Biochemist: The target is an ABC transporter related protein from Brachyspira.

Target sequence: MENIISFKNVHFGYTQEDILKCISFDINKGDFVSIIGSNGAGKSTILKLILGEINQYRGEIKLYGEDIKKFKNWQQIGYLEQNAYYKILNFPATVYEIVMSNMFADIGLFKFPNKKHKEKVFEALKLLGMYDYKDRLISKLSGGQIQRVFLARTLVQNPNILILDEPTNGVDIETINFLYDLLQTLNKDKKITIVMVTHDIERMSKISNRVFCFENGTLVELDKNQINMELSHKHKHPDGSSCSC

Starting minibinder: MSEEEFRRIADEMLAKAIEYAALIPDYEESRKNGSDDDPDNPYTHRSYYRWKEEFDMYLFLRLSFLARNAQ

Computed backbone of the complex, before any changes:
């Protein structure tokens, strides 16, 4: 198993009180990891640390065995931020244009998309069931359709790691089921490593191979029995501690 | 779409692109005062990458919008 994300004794806080208190864990290539827990700020902060957006932590964080502060190959990392579309809601962009906008590094400034770029965008849109809407303005879509488009945008560059922050929050059940099925397929068939922050414990027990619970500033990996106990909402961890996930 | 609304939208896209482009000199200046691995440096390689991505996105969306409305 190849270790691709590593935290060792990581501490961090936005104020004088740390919200992450000695976090140690790793993620291997091809893992489907879910991070659960009632503290959303802590879960999102873990993702920001993985994404190299925070300098002021103590401890050690590595991506692909490289210190995260020196890591530069960010195009290999796909990130779907919670509510990503709100920043562009005012702009009349089409579905095609939103997804193509993530190809711009490959296209280059003052150049036009070629046939290869267009084919990659069309494939991403077909994968997400949005190809027939490619010329429709993003402002005319449902929340579930918008989420499909932004996931297509994230996938168009063929990332090796996919980081998802509450990707099913606020979308319809049909889209939720579709997205989880797709993520499992990408993980199994394409060996994409997935790290997902969510509060959906019920579905995670079926799709993730590793589940972590964030509680009281710490991150604890749950085994199958602990996951089943969390689904019942009544059981304690094997050592007598409780988890509010 | 009125000419005024078209210009407002195109100007907002440009303003967003300029906003991210203006952060590039700030990042480059921070590197002169410290190394990329300095824990006290508030700017990261991820920050630079994200700003460039946002710049590219807003610029591309503006160019696409202008092309569709060729007026």
């Amino acid at each position: 198993m190849e270790n691709i994300i590593s935290f060792k004794n990581v501490h961090f806080g936005y104020t004088q009180e740390d919200i992450l208190k000695c976090i140690s864990f790793d993620i291997n290539k091809g893992d489907f990891v879910s991070i659960i827990g009632s503290n959303g700020a802590g879960k999102s902060t873990i993702l920001k640390l993985i994404l190299g957006e925070i300098n002021q932590y103590r401890g050690e964080i590595k991506l692909y065995g490289e210190d995260i502060k020196k890591f530069k190959n960010w195009q290999q990392i796909g990130y779907l931020e919670q509510n990503a579309y709100y920043k562009i809601l005012n702009f009349p962009a089409t579905v095609y244009e939103i997804v193509m906008s993530n190809m711009f590094a490959d296209i280059g400034l003052f150049k036009f998309p070629n046939k290869k770029h267009k084919e990659k965008v069309f494939e991403a849109l077909k994968l997400l069931g949005m190809y027939d809407y490619k010329d429709r303005l993003i402002s005319k879509l449902s929340g579930g359709q918008i989420q499909r488009v932004f996931l297509a945008r994230t996938l168009v560059q063929n990332p090796n790691i996919l980081i998802l922050d509450e990707p099913t929050n606020g979308v319809d059940i049909e889209t939720i089921n579709f997205l989880y099925d797709l993520l499992q397929t990408l993980n199994k068939d394409k060996k994409i490593t997935i790290v997902m922050v969510t509060h959906d414990i019920e579905r995670m027990s079926k799709i993730s191979n590793r589940v972590f619970c964030f509680e009281n500033g710490t991150l604890v990996e749950l085994d199958k029995n602990q996951i089943n106990m969390e689904l019942s909402h009544k059981h304690k961890h094997p050592d007598g501690s409780s988890c509010s996930c | 779409m009125s000419e005024e609304e078209f210009r407002r939208i195109a100007d907002e896209m440009l303003a967003k692109a300029i906003e991210y482009a203006a952060l590039i000199p700030d990042y480059e200046e921070s590197r002169k005062n410290g190394s990329d691995d300095d824990p006290d440096n508030p700017y990261t390689h991820r920050s630079y990458y994200r700003w460039k991505e946002e710049f590219d996105m807003y610029l591309f969306l503006r160019l696409s919008f202008l092309a569709r409305n060729a007026q």

Structural biologist: All the structures and outcomes here are computed predictions, with no experimental check.

Biochemist: Are D37S, D38Q and D56L together worth making in the binder?

Structural biologist: Probably not; binding is predicted to fall. Binder L56 keeps the aspartate's contact with target F104 and adds L109, but S37 gives up a salt bridge to target K70. Binder residue 38 still only grazes target N55. Elsewhere, a hydrogen bond to target G52 and some packing on F91 disappear. No single change can be blamed, and the start remains the running best.

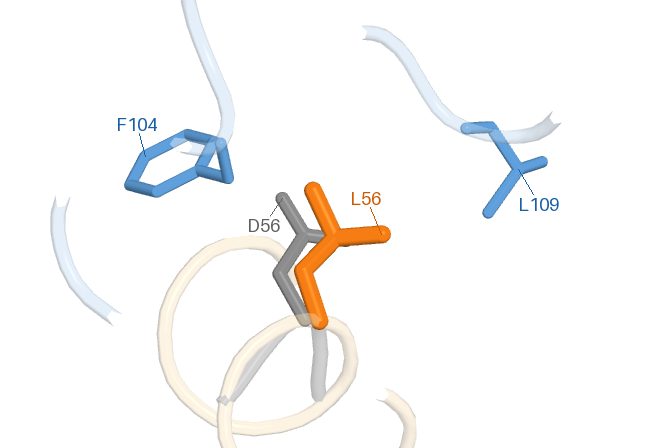
D56L beside target F104 and L109, with the old side chain gray, the new one orange and target residues blue. Here and below, any dashes link polar atoms that lie close in one sampled model; the text goes by what most predictions agree on, which may be fewer bonds.

Biochemist: Could Y58R weaken the interaction?

Structural biologist: Yes, it is predicted to weaken it greatly. Y58, in the binder's second helix, rests against target I88 and F91, whereas the arginine variant has no reliable placement. That hydrophobic patch probably suits an aromatic ring better than a charge. Tyrosine stays.

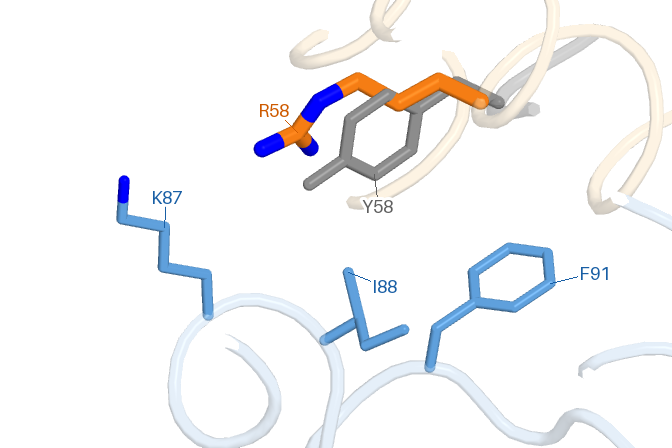
Y58R with target K87, I88 and F91.

Biochemist: Does the L61K variant lose or gain affinity?

Structural biologist: It loses a great deal of predicted affinity. Binder L61 lies against target E97 and I98, and with lysine no convincing complex forms. Despite the nearby glutamate, this spot seems to need nonpolar packing, so leucine stays.

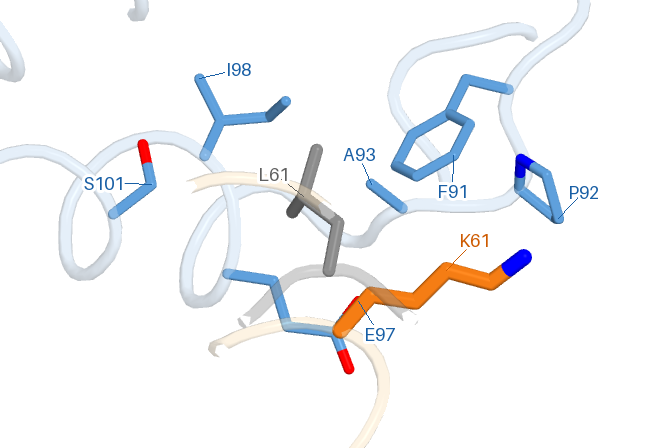
L61K among target F91, P92, E97, I98 and S101.

Biochemist: How does P25R change binding?

Structural biologist: It boosts predicted binding, and this variant becomes the running best. Neither residue makes lasting contact with the target, so the contacts don't explain it. Replacing proline may steady the binder's first helix, but that is an inference.

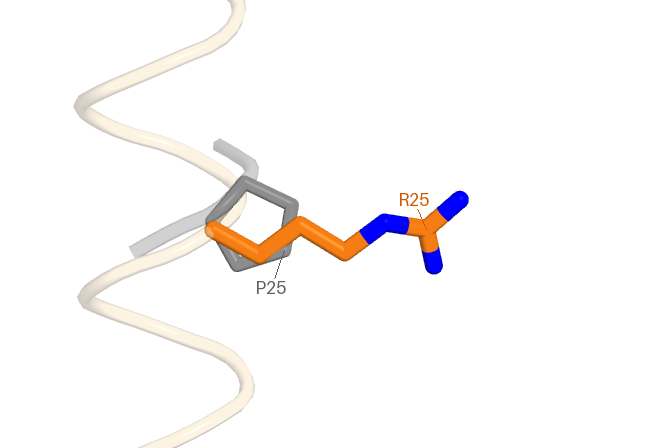
P25R, with no target residue near enough to draw.

Biochemist: Is F55M worth adding?

Structural biologist: Not for binding; no change is expected. Binder F55 touches target L109, and methionine lets that contact go. Binder N41 also loses its backbone hydrogen bond to target N55. Both seem dispensable here, but the change isn't kept.

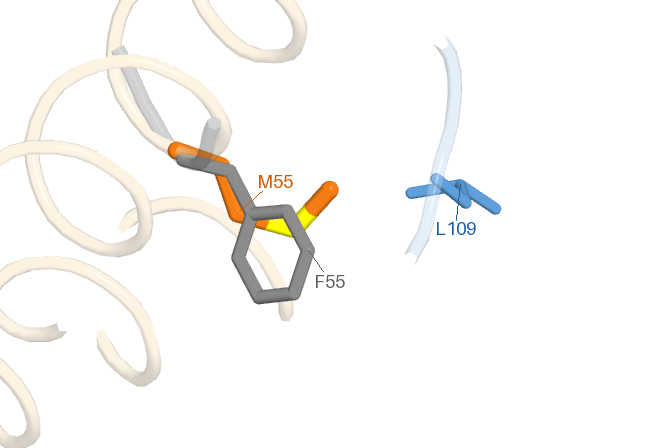
F55M beside target L109.

Biochemist: Could T44A weaken the interaction?

Structural biologist: Yes, weaker binding is predicted. T44, in the binder's loop, hydrogen-bonds to the backbone of target G52 and leans on N55. Alanine only brushes that stretch, probably because it is smaller and has no hydroxyl. Threonine stays.

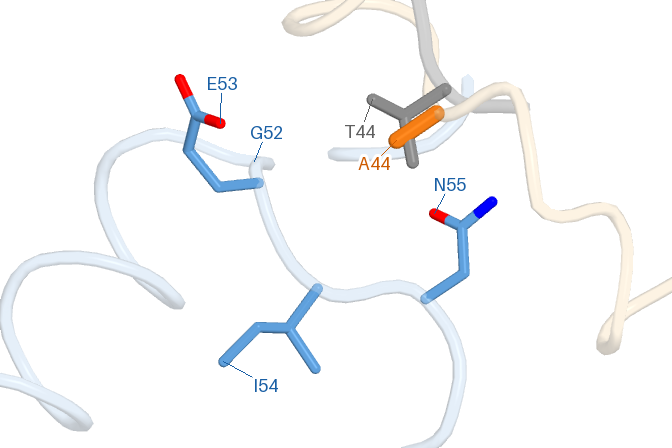
T44A with target G52, E53, I54 and N55.

Biochemist: Does the variant with binder changes E53A, F55H and Y58N lose or gain affinity?

Structural biologist: It is predicted to lose heavily and is dropped. In the running best, binder E53 grazes target N102, while binder F55 and Y58 meet target L109 and F91. The variant cannot be placed with confidence. Making both aromatic positions more polar may be the cause, though the effects can't be separated.

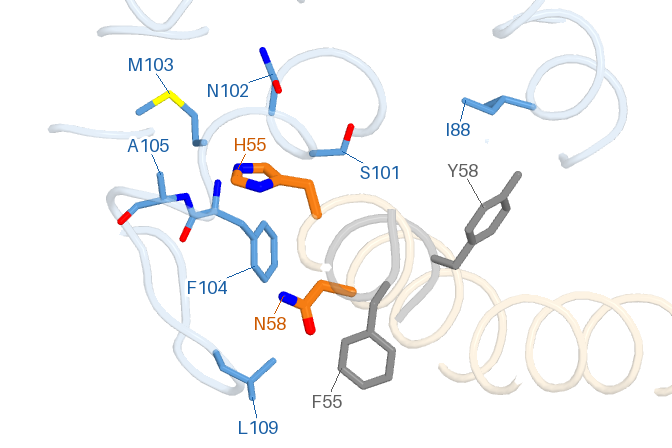
F55H and Y58N, laid onto the earlier design's pose, with target residues including I88, F104 and L109.

Biochemist: What does R50H do to binding?

Structural biologist: It leaves predicted binding about as is. Binder R50 only skims target E53 and E81, and histidine makes no lasting contact. Binder R46 also loses its salt bridge to target E53, at little apparent cost. The running best keeps R50.

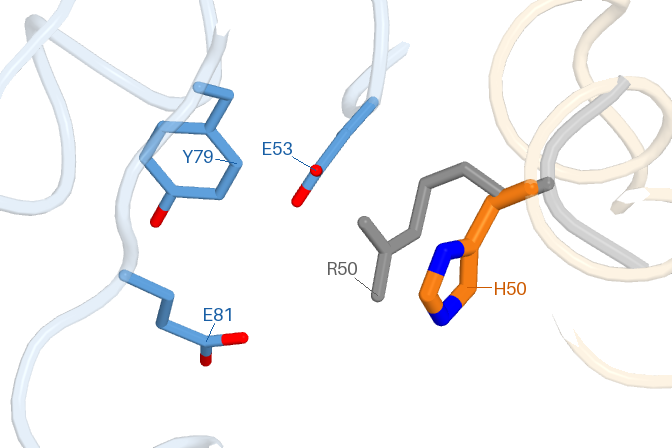
R50H with target E53, Y79 and E81.

Biochemist: How about D37E, R46P and L59I? Worth it?

Structural biologist: Probably not; binding is predicted to fall sharply. Binder R46 nestles against target L51, G52 and W74 and pairs with target E53, while proline keeps only G52. Binder E37 lacks the salt bridge to target K70, although binder I59 gains contact with target F104. The binder shifts and its loop loses hydrogen bonds. Proline's lack of reach and charge plausibly contributes. None of these is kept.

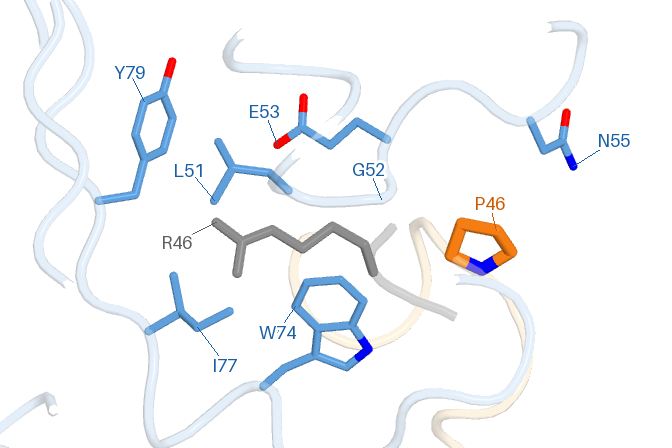
R46P with target residues including L51, G52, E53 and W74.

Biochemist: Could Y43K, R46E and F55Y weaken the interaction?

Structural biologist: Yes, a large loss is predicted, so the running best stands. Binder E46 hardly reaches target G52 and E53, and binder positions 43 and 55 part from target N55 and L109. Again the binder shifts and loop hydrogen bonds go. Repulsion between the new glutamate and target E53 is plausible, though it isn't tested alone.

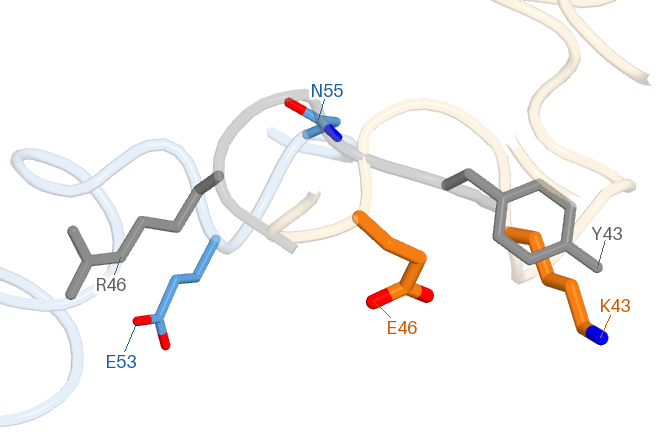
R46E and Y43K near target E53 and N55, with the old binder laid onto the new pose.

Biochemist: Does D36G lose or gain affinity relative to the running best?

Structural biologist: Neither, by prediction. Binder D36 only brushes target K72 from the loop, and glycine has no lasting contact, so there is probably little to lose. It isn't carried forward.

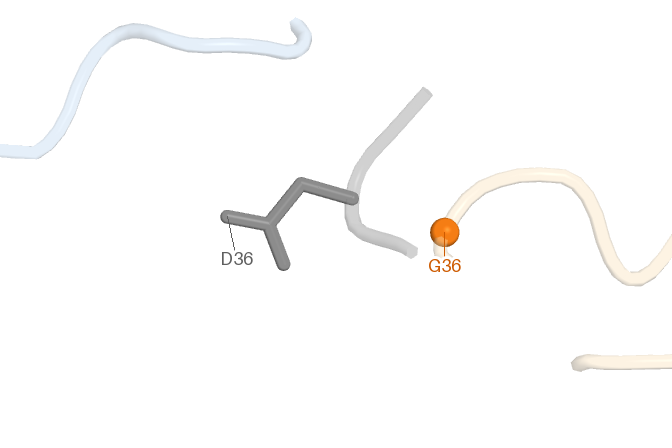
D36G, with the old binder laid onto the new pose and no target residue near enough to draw.

Biochemist: Briefly, how does F55D change binding?

Structural biologist: It severely erodes predicted binding. Phenylalanine meets target L109, while the aspartate variant finds no dependable binding position. Since methionine loses that contact harmlessly, the likelier trouble is a charge near a hydrophobic surface, or aspartate's poor fit in a helix. F55 stays.

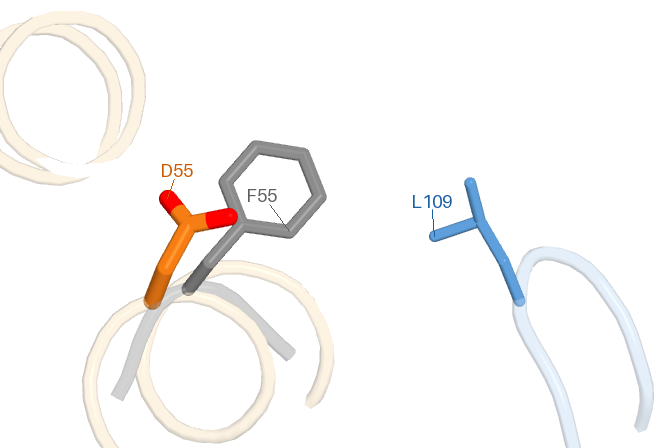
F55D beside target L109.

Biochemist: Are E53R, D56L and Y58W worth making in the binder?

Structural biologist: Probably, yes. A gain in binding is predicted, and all three join P25R in the running best. Where binder E53 only grazes target N102, arginine hydrogen-bonds to its side chain and backbone, lies against target A105 and forms a salt bridge with D106. Binder L56 extends from target F104 to A105 and L109, and binder W58 covers target I88 as well as F91. Binder S47 also gains a hydrogen bond to target E53.

A positive charge facing an acid, with nonpolar groups on hydrophobic patches, plausibly explains the gain. The credit belongs to the set, though: D56L also appears in the earlier, poorer variant with D37S and D38Q.

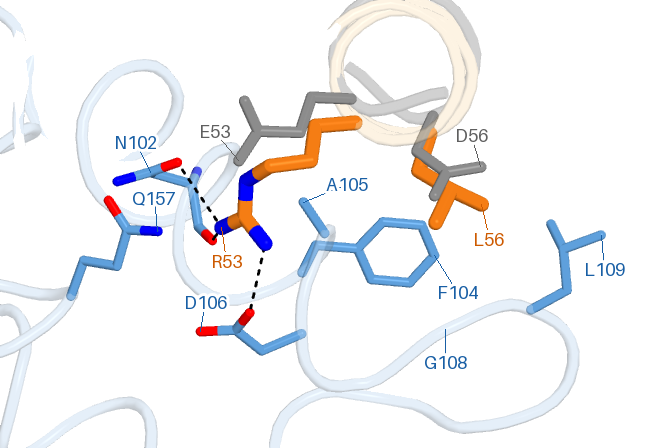
D56L and E53R with target residues including N102, F104, A105, D106 and L109.

Biochemist: Could H45Y, M57A and F60Y weaken the interaction?

Structural biologist: Unlikely; predicted binding stays similar. Binder Y45 keeps target K72 and trades a hydrogen bond with W74 for packing. Binder A57 holds target S101 but loses N102, and binder Y60 covers target E97, M100, S101 and F104 as phenylalanine does. Most of the packing survives, and the running best is unchanged.

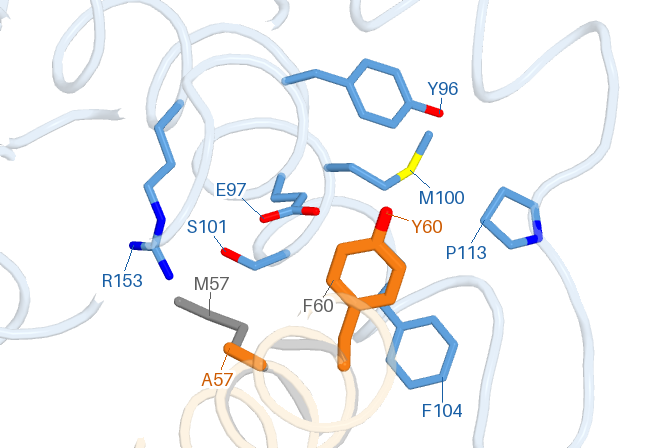
F60Y and M57A with target residues including E97, M100, S101 and F104.

Biochemist: Does the E12M, Y49S and S64T variant lose or gain affinity?

Structural biologist: It loses much of its predicted affinity and is set aside. Binder Y49 lies on target W74 and Q75 and hydrogen-bonds to Q157; the short serine retains only W74. Binder residue 12 loosens from target F91, while 64 still meets target E97. Binder H45 loses its hydrogen bond to target W74, and binder R53 its salt bridge to target D106. Losing tyrosine's reach may matter, but that change isn't isolated.

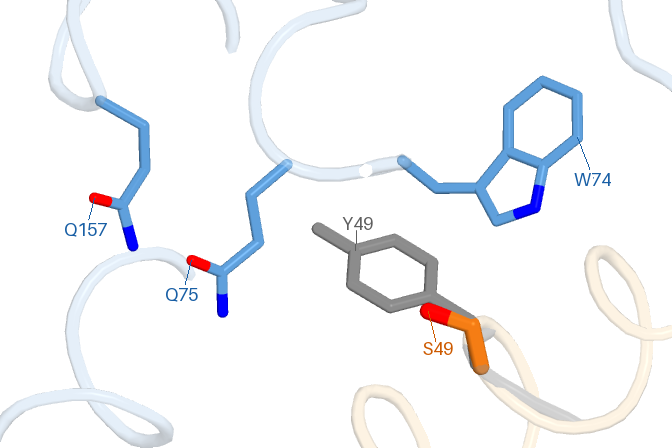
Y49S with target W74, Q75 and Q157.

Biochemist: What do P39A, H45Y and F60Y do to binding?

Structural biologist: They leave modelled binding about where it is and aren't kept. Binder P39 has only a glancing contact with target Q56, which alanine drops. The tyrosines behave as before, with 45 against target K72 and W74 and 60 keeping its partners, suggesting that both positions accept another aromatic ring.

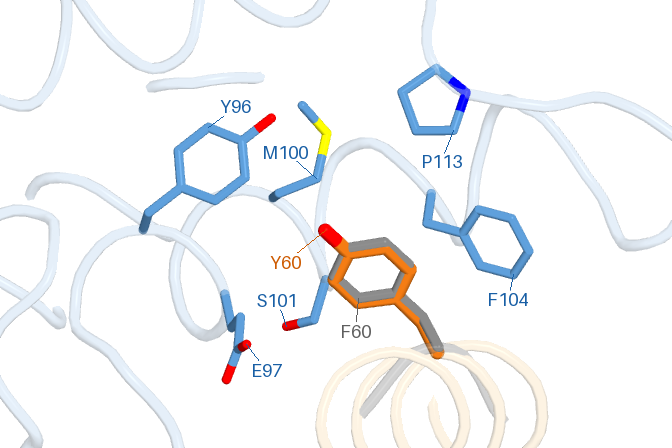
F60Y with target residues including E97, M100, S101 and F104.

Biochemist: Would R46L, R50L and F60E be worth it?

Structural biologist: Probably not; a steep fall in binding is predicted. In the running best, both arginines form salt bridges with target E53. Binder L46 keeps some packing but cannot pair with the charge, and L50 loses contact. Binder E60 leaves the patch that phenylalanine covers, perhaps repelled by target E97. Loop hydrogen bonds to target G52 and N55 also go. Any of these could contribute, and the variant is dropped.

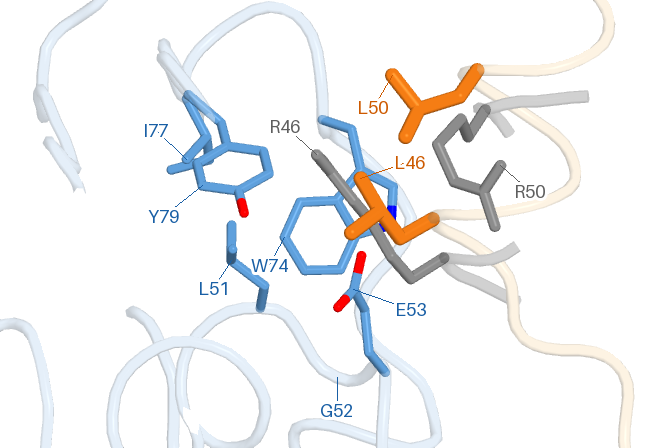
R46L and R50L with target residues including L51, G52, E53 and W74.

Biochemist: Which design is best overall?

Structural biologist: The one carrying P25R, E53R, D56L and Y58W, which is predicted to bind far better than the start.

Final sequence: MSEEEFRRIADEMLAKAIEYAALIRDYEESRKNGSDDDPDNPYTHRSYYRWKREFLMWLFLRLSFLARNAQ

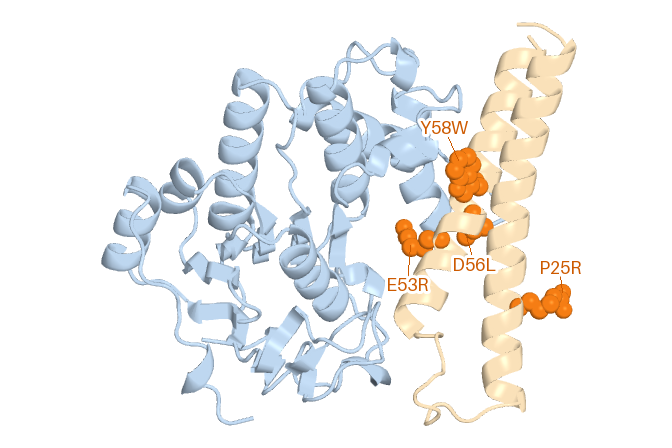
The final complex, with the target pale blue, the binder pale orange and side chains that differ from the start as orange spheres.

Biochemist: So what does this target want from a binder?

Structural biologist: The predictions favor an interface carried mainly by the binder's second helix and the loop before it. Single changes support an aromatic at 58 against target I88 and F91, a nonpolar leucine at 61, and threonine at 44 to hydrogen-bond with the target backbone. Away from the interface, arginine is favored over proline at 25.

Combined changes suggest, less directly, arginine at binder 46 facing target E53, and another at binder 53 facing target N102 and D106. They also point to tyrosine at 49 by target W74 and Q157, with leucine at 56 and an aromatic at 60 around target F104.

The predictions argue against positive charge at binder 58 or 61, aspartate at 55 and alanine at 44, as well as combinations that remove R46 or strip the rings from 49 or 60.